Fitting a nanobody to a universal stress protein

A leucine sits between a proline and a threonine in a loop of a universal stress protein from Natrialbaceae, a hydrophobic side chain in an acidic stretch of sequence. This protein is our target, and the binder is a nanobody. All structures and binding effects described here are computed predictions, not measurements.

Target sequence: MPDRVLVALDGSKQSENALAYAVDTFPDATLVCFHAIDPFDSDPEGADAEPLTESWLEGEHERADQLFDRALEAVGVDAERIERETSIGAPAESIVAYAEQEAIDGIVVGSYGRGEASHLKLGSVSEVVVRRAPVPVTVVR

Starting nanobody: QVQLVESGGGLVQAGGSLRLSCAASGSISLFEYVGWYRQAPGKQRELVAAISNFGIPYYADSVKGRFTLSRDNAKNTVYLQMNSLKPEDTAVYYCNVLEEKIYWGQGTQVTVSS

Folding the sequences together gives this model.
């Protein structure tokens, strides 16, 4: 029985579906909602701050908090079930590294992420996570 | 509190190489990220290269293939290997790190003569 399950969130509907699946499937687990802050990914809504500066970091943390709030509200999950985690780095690598370094028993990801075309069978993040994760991975379609 | 000391700057001819070091004092065994920035006279500071604990290194397009970022966790030191240097690489180079807060080094001058 998994004790701590990582759920990758990127603000997409698919990542919210992954959270909903995890809430329903692992009722006794702590859900670690994980968001990677990628300094090399452009946000079209235009954070104008230079990456890896204080104002950029403040903006990204604020955006991450809003992302978590929206996901928890959309799914209707009690915040007590949830740990929020952020990390600076590329998403797939950060997810794998977190699972290697922390007590994570399983990973739940959406099949593709924000900005990826819906006709793809598996997004770039999900593909890497499936290949490299040290624990079972559930891909939610 | 984290203190950062950059070193390795200097004067070099175009086509030459330099290795910059950013040594962190104190207690950090893991950085959330390390960035290298540069600022030429009269220009805005720009991100040159960066890496997080878990990420793939980022390089600005102007330095891709010429600069390589690496780190030695035992020494709490990050390196920027700069090869095939051009006069346009002349700038003060700064490192920063994120630990609890963002800390900046004081900078090291790189001058590339033609």
């Amino acid at each position: 029985m998994p004790d701590r399950v990582l759920v990758a969130l990127d603000g997409s509907k698919q990542s919210e579906n992954a959270l909903a699946y995890a809430v329903d499937t692992f009722p006794d687990a702590t859900l670690v909602c994980f968001h990677a802050i990628d300094p090399f990914d452009s946000d079209p809504e235009g954070a104008d701050a230079e990456p890896l500066t204080e104002s950029w970091l403040e903006g990204e943390h604020e955006r991450a908090d809003q992302l978590f709030d929206r996901a928890l509200e959309a799914v209707g999950v009690d915040a007590e079930r949830i740990e929020r985690e952020t990390s600076i780095g590329a998403p797939a690598e950060s997810i794998v590294a977190y699972a290697e370094q922390e007590a994570i028993d399983g990973i739940v990801v959406g099949s593709y992420g924000r900005g990826e075309a819906s006709h793809l069978k598996l997004g770039s993040v999900s593909e890497v996570v499936v290949r490299r994760a040290p624990v079972p991975v559930t891909v939610v379609r | 509190q984290v203190q950062l000391v950059e070193s390795g700057g200097g004067l070099v001819q175009a086509g030459g190489s330099l290795r910059l070091s950013c040594a962190a004092s104190g207690s950090i065994s893991l950085f959330e990220y390390v960035g290298w920035y540069r600022q030429a006279p009269g220009k805005q500071r720009e991100l040159v290269a960066a890496i997080s604990n878990f990420g793939i290194p980022y390089y600005a397009d102007s330095v891709k293939g010429r600069f390589t970022l690496s780190r030695d966790n035992a020494k709490n030191t990050v390196y920027l290997q700069m090869n095939s240097l051009k006069p346009e690489d002349t700038a003060v180079y700064y490192c920063n790190v994120l630990e609890e807060k963002i800390y900046w080094g004081q900078g090291t001058q790189v001058t590339v003569s033609s």

Residues are numbered sequentially along each chain, not by an antibody scheme. Each design is made from, and compared with, the best one so far, called the parent sequence.

Carrying S52I in CDR2 and I102Y in CDR3, the binder forms a weaker predicted interaction than the starting nanobody does. Both mutations add bulk, but neither sequence can be placed reliably on the target, so contacts cannot explain the loss. Neither mutation is kept.

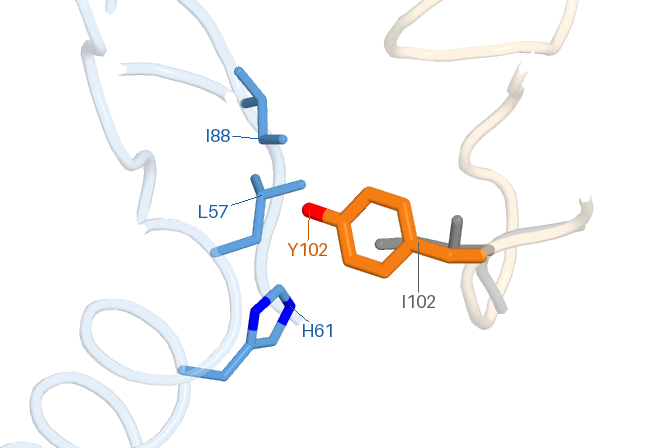
I102Y is shown near target Leu57, His61 and Ile88, with the old binder laid onto the new pose, the old side chain gray, the new one orange and target residues blue. Dashes in these pictures mark polar contacts in a single prediction; the text counts only contacts that most of the models share.

The predicted outcome of Y33V in CDR1 and Y58T in CDR2 is a large improvement in binding. The nanobody now adopts a defined position, with its Val33 against target Leu52 and Ile88 and its Thr58 against target Phe40, Gly89 and Ala90. Compact, beta-branched side chains may allow a close approach that the tyrosine rings obstruct, although the credit cannot be divided between them. This design becomes the parent sequence.

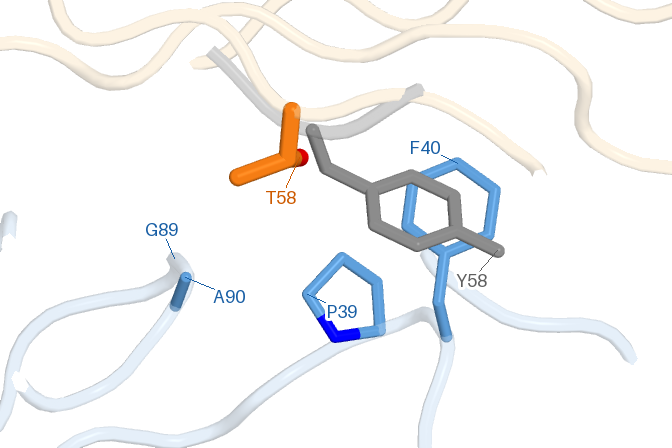
Y58T is shown with target Pro39, Phe40, Gly89 and Ala90, the old binder laid onto the new pose.

Swapped into the parent sequence, the CDR2 mutations F54V and T58Y greatly impair modelled binding. In the parent, binder Phe54 rests against Ala97, Tyr98 and Gln101 of a target helix, and its backbone hydrogen-bonds to that glutamine. With this ring removed and the bulky Tyr58 restored, the nanobody again has no reliable placement. Either change could be responsible, and both are discarded.

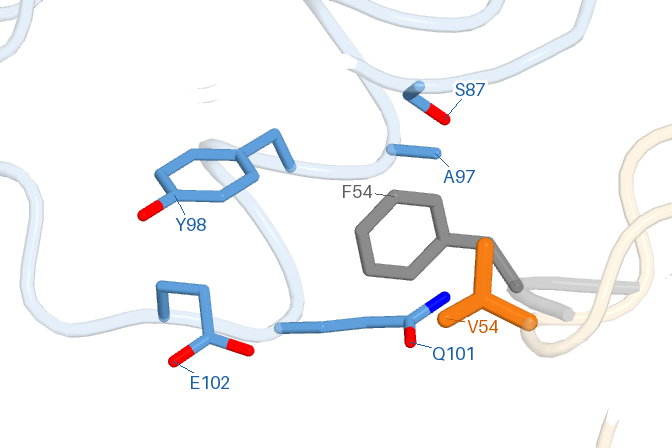
F54V is shown with target Ser87, Ala97, Tyr98, Gln101 and Glu102, the variant laid onto the earlier pose.

The binder bearing F54H and Y59W is predicted to underperform the parent sequence. His54 still holds target Gln101 but gives up Ala97 and Tyr98, suggesting that a smaller, more polar ring covers the helix less well. Binder position 59, also in CDR2, only grazes target Phe40 with either side chain. New contacts elsewhere, including binder Thr58 with target Pro39, do not appear to compensate, and the parent stands.

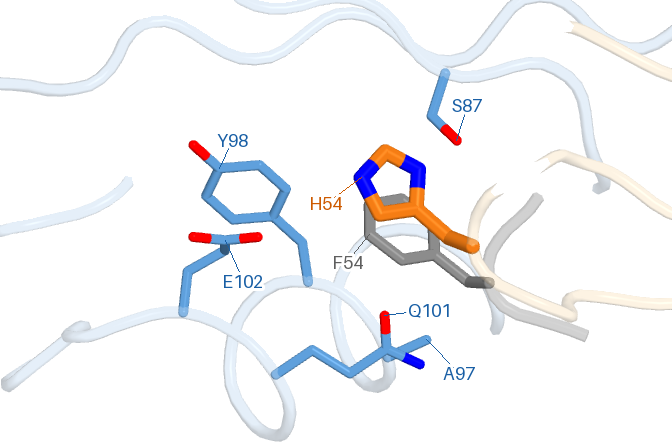
F54H is shown beside target Ser87, Ala97, Tyr98, Gln101 and Glu102.

The design with I56V in CDR2 and I102V in CDR3 shows a gain in predicted affinity. Each side chain loses a carbon. Val56 keeps target Glu93 and releases Ala97, while binder Phe54 trades target Ala97 for Glu102. Binder Val102 retains target Thr53 and Glu54 and adds a backbone hydrogen bond to the latter, perhaps because the shorter side chain lets CDR3 settle closer. Both mutations enter the parent sequence.

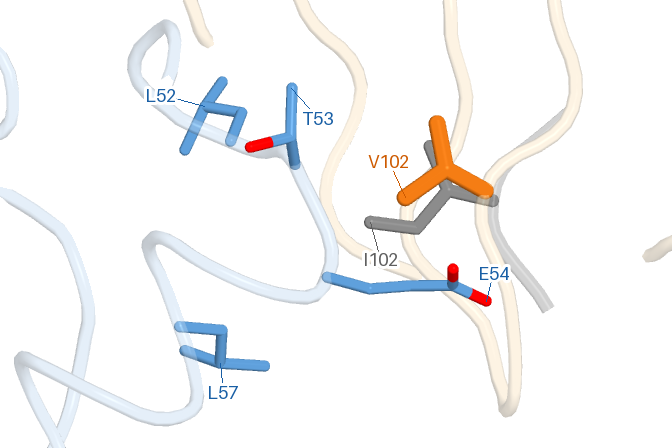
I102V is shown beside target Leu52, Thr53, Glu54 and Leu57.

It seems from the prediction that the design with V33Y and T58G binds less strongly than the parent sequence. Tyr33 keeps target Ile88 but loses Leu52, and Gly58 scarcely reaches target Phe40, against which threonine rests. Binder Ala50 picks up that ring, while binder Phe54 loses target Glu102. Poorer hydrophobic packing is a plausible cause, and neither mutation is retained.

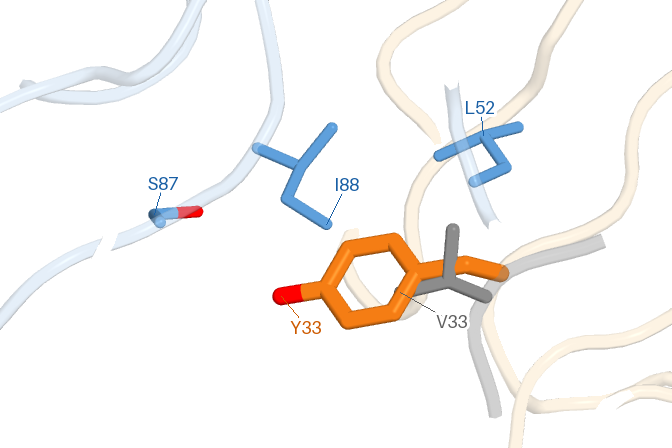
V33Y is shown beside target Leu52, Ser87 and Ile88.

Carrying V34I, F54Y, L98V and K101R, the binder forms a stronger predicted interaction than the parent sequence does. Tyr54 gives up target Ser87 but stays against Tyr98, Gln101 and Glu102, and now hydrogen-bonds to Glu102, a natural partner for a hydroxyl. In CDR3, Val98 keeps target Leu52 and Leu57 and adds Thr53 and Glu54, whereas Arg101 touches Glu54 less than lysine does.

In CDR1, Ile34 remains at the margin of target Leu52, and the unchanged Glu32 gains a hydrogen bond to target His61 and contact with Ile88. The benefit may thus have several sources. All four mutations pass into the parent sequence.

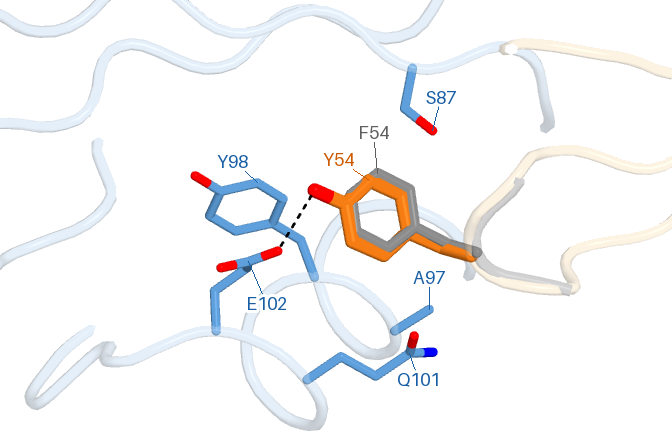
F54Y is shown beside target Ser87, Ala97, Tyr98, Gln101 and Glu102.

The outcome of Y54R and Y59V is essentially no change in predicted binding. Arg54 lies along the same target residues as tyrosine, forming a salt bridge with Glu102 and a further hydrogen bond to Gln101. A long side chain with a positive tip can apparently stand in for the ring here. Val59, like the tyrosine it replaces, only brushes target Phe40. The parent sequence is retained.

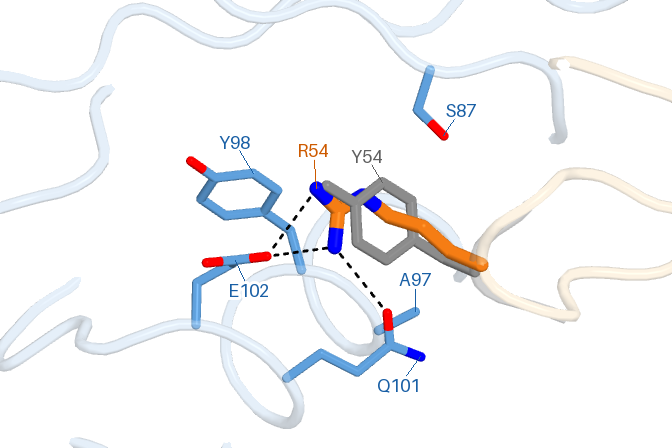
Y54R is shown beside target Ser87, Ala97, Tyr98, Gln101 and Glu102.

Introduced into the parent sequence, Y54T and N96M impair computed binding. Thr54 preserves the backbone hydrogen bond to target Gln101 but seems too short to lie against the helix. In CDR3, Met96 replaces asparagine's hydrogen bond to the backbone of target Leu52 with nonpolar contact, and binder Val98 loses that leucine. A new salt bridge from binder Arg101 to target Glu54 apparently cannot offset these losses, and the design is dropped.

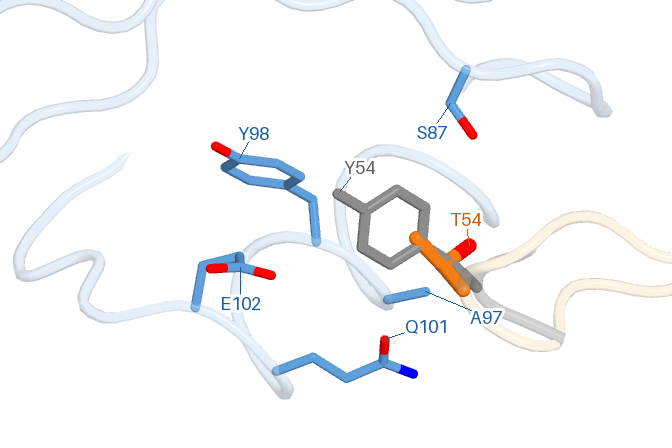
Y54T is shown beside target Ser87, Ala97, Tyr98, Gln101 and Glu102.

The binder bearing V33Y and N96S is expected to underperform the parent sequence. Tyr33 reaches target Leu57 as well as Leu52 and Ile88, but the shorter Ser96 loses the hydrogen bond to the Leu52 backbone. Binder Val98 also slips off that leucine, and framework Arg45 no longer lies against target Glu50. The nanobody's hold on this loop probably suffers, and the parent stands.

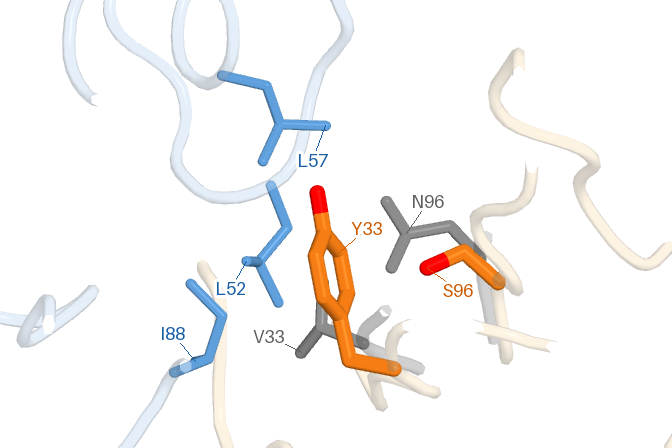
V33Y and N96S are shown beside target Leu52, Leu57 and Ile88.

The design with A50M and Y54R shows a loss in predicted affinity. In CDR2, Ala50 hardly meets the target, whereas Met50 presses on target Pro39, Ile88 and Gly89. Meanwhile, binder Glu32 loses its hydrogen bond to target His61, and binder Leu47 loses target Pro51. Since Arg54 repeats the contacts it makes in the earlier, neutral design, methionine is the likelier cause, perhaps by wedging the surfaces apart. Neither mutation is kept.

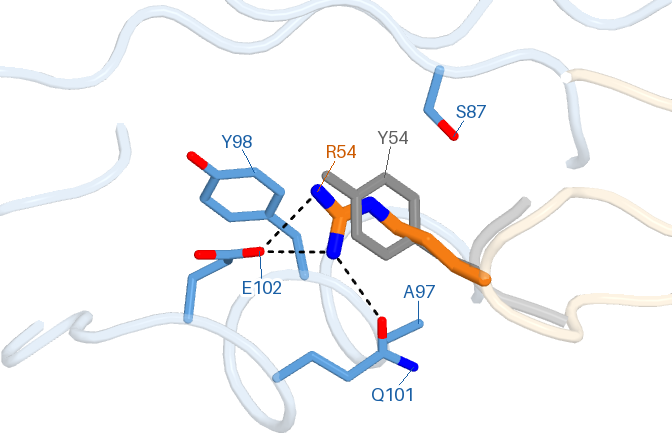
Y54R is shown with target Ser87, Ala97, Tyr98, Gln101 and Glu102.

As modelled, the design with I34F and T58V seems to bind less strongly than the parent sequence. Phe34 loses isoleucine's faint contact with target Leu52, while Val58 keeps target Pro39 and Phe40 and adds Gly89 and Ala90. These contacts do not readily explain the loss. The larger ring might disturb the nanobody's own packing, or threonine's hydroxyl might matter. The parent is unchanged.

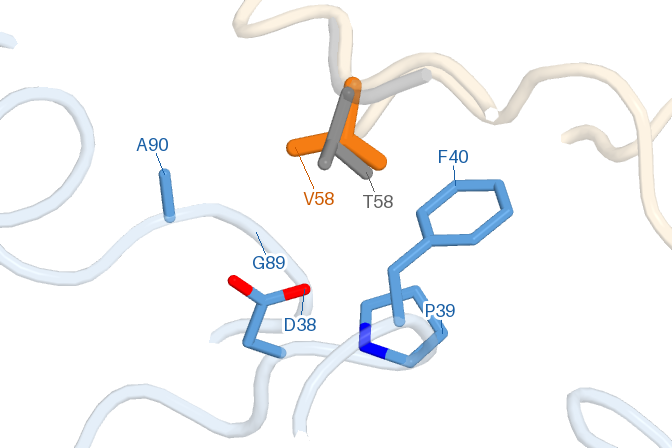
T58V is shown beside target Asp38, Pro39, Phe40, Gly89 and Ala90.

Carrying G35S and Y59W, the binder forms a weaker predicted interaction than the parent sequence does. Before and after mutation, CDR1 position 35 only skims target Leu52, as position 59 does Phe40. However, binder Asn96 and Val98 both lose their hold on Leu52. A side chain in place of glycine may take up room that the leucine needs, though Trp59 cannot be excluded as a cause. The design is set aside.

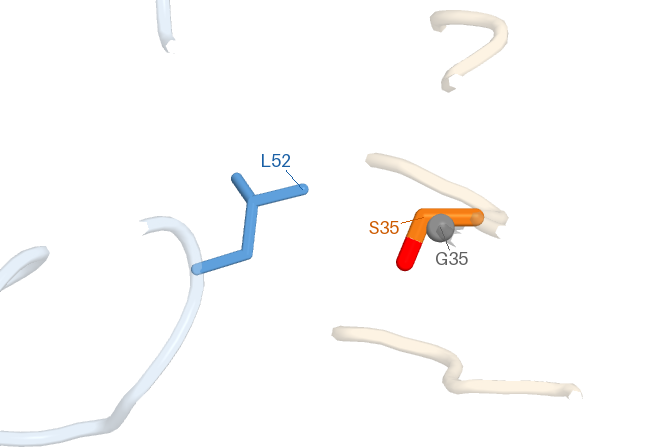
G35S is shown beside target Leu52.

The computed outcome of Y59F and R101D is no appreciable change in binding. Phe59 stays at the fringe of target Phe40. Asp101 replaces arginine's glancing contact with a negative charge near target Glu54, and binder Val102 no longer rests on that glutamate. The like charges seem to be tolerated, possibly because water screens them. The parent sequence stays as it is.

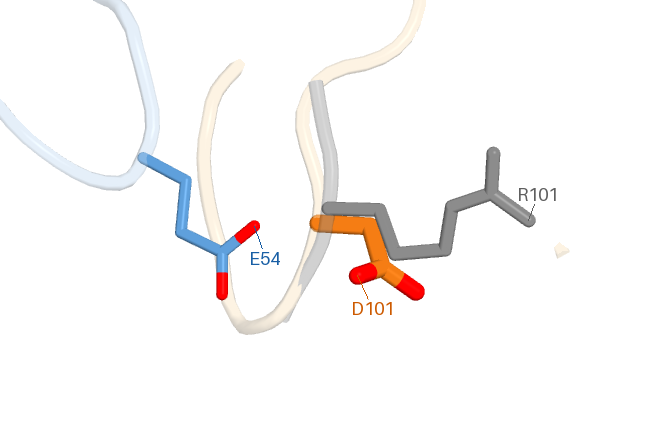
R101D is shown beside target Glu54.

Placed in the parent sequence, V33Y and T58V severely impair predicted binding. Tyr33 adds target Leu57 and Val58 adds target Gly89, yet packing is lost between binder Glu32 and target Ile88, and between binder Arg45 and target Glu50. Added contact at a mutated position can apparently come at the expense of the surrounding fit. Both mutations are discarded.

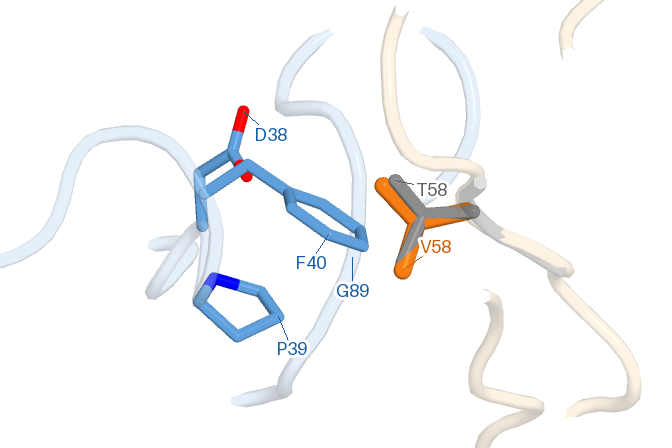
T58V is shown beside target Asp38, Pro39, Phe40 and Gly89.

The binder bearing E32Y, S52V, T58I and E100R falls far short of the parent sequence in predicted affinity. Tyr32 loses both glutamate's hydrogen bond to target His61 and its contact with Ile88. The others keep their target partners: Val52 meets Ile88, Ile58 meets Pro39 and Phe40, and Arg100 in CDR3 grazes Glu54. Removing Glu32 is the most visible explanation, but its effect is not isolated. The parent stands.

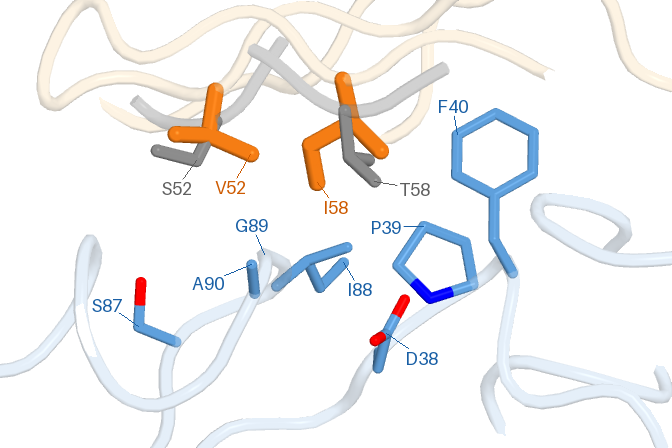
T58I and S52V are shown beside target Asp38, Pro39, Phe40, Ser87, Ile88, Gly89 and Ala90.

The design with V33Y, Y54F, V56I and V102I shows a large loss in predicted affinity. Each mutation restores a starting residue. Phe54 cannot hydrogen-bond to target Glu102, Ile56 shifts from target Glu93 to Ala97, and Ile102 adds target Thr53. Tyr33 gains target Leu57 and a hydrogen bond to the Leu52 backbone, but binder Arg45, Leu47 and Val98 lose packing against target Glu50, Pro51 and Leu52, respectively. The added bulk may unseat this loop, and the design is not kept.

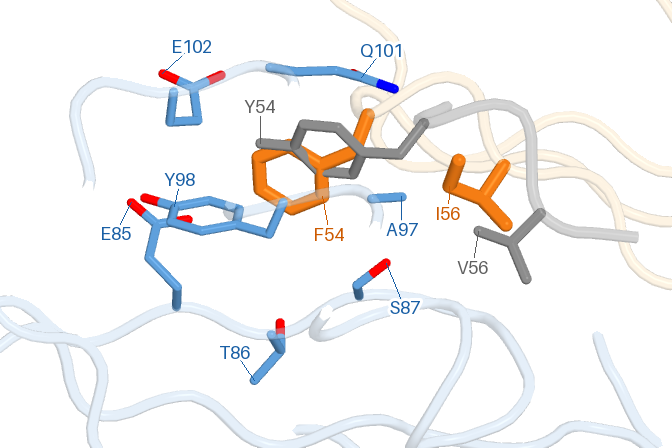
Y54F and V56I are shown beside target Glu85, Thr86, Ser87, Ala97, Tyr98, Gln101 and Glu102.

The best design overall therefore carries Y33V, V34I, F54Y, I56V, Y58T, L98V, K101R and I102V. Its interface is modelled with confidence, and its predicted binding is far better than that of the starting nanobody.

Final sequence: QVQLVESGGGLVQAGGSLRLSCAASGSISLFEVIGWYRQAPGKQRELVAAISNYGVPTYADSVKGRFTLSRDNAKNTVYLQMNSLKPEDTAVYYCNVVEERVYWGQGTQVTVSS

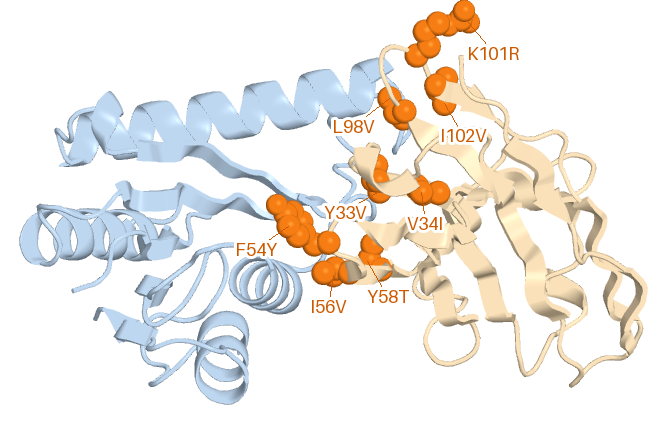
The whole final complex is shown with the target pale blue, the binder pale orange and side chains that differ from the start as orange spheres.

The predictions favor a binder that fits closely around target Leu52 and Ile88 with compact side chains. Binder Val33 and Val98 supply hydrophobic packing, Ser52 meets Ile88, and Asn96 hydrogen-bonds to the leucine's backbone. Framework Tyr37 and Leu47 hold the same loop, with Arg45 forming a salt bridge to target Glu50. Around this center, the favored pairings are binder Glu32 with target His61, binder Thr58 with target Pro39 and Phe40, and binder Val56 and Val102 with target Glu93 and Glu54, respectively. Binder position 54 calls for a side chain long enough to lie against target Tyr98 and Gln101 and donate a hydrogen bond to Glu102, as tyrosine or arginine can.

The predictions disfavor designs with tyrosine at binder position 33, a replacement for Thr58, a shorter side chain at 54, extra bulk at 35 or 50, a ring at 34, or the loss of Glu32 or Asn96, although each of these is tested alongside other mutations. Positions 59 and 101 appear more permissive, but both designs with Trp59 lose ground. Against this target, the models favor a close fit with preserved hydrogen bonds over simply adding contact.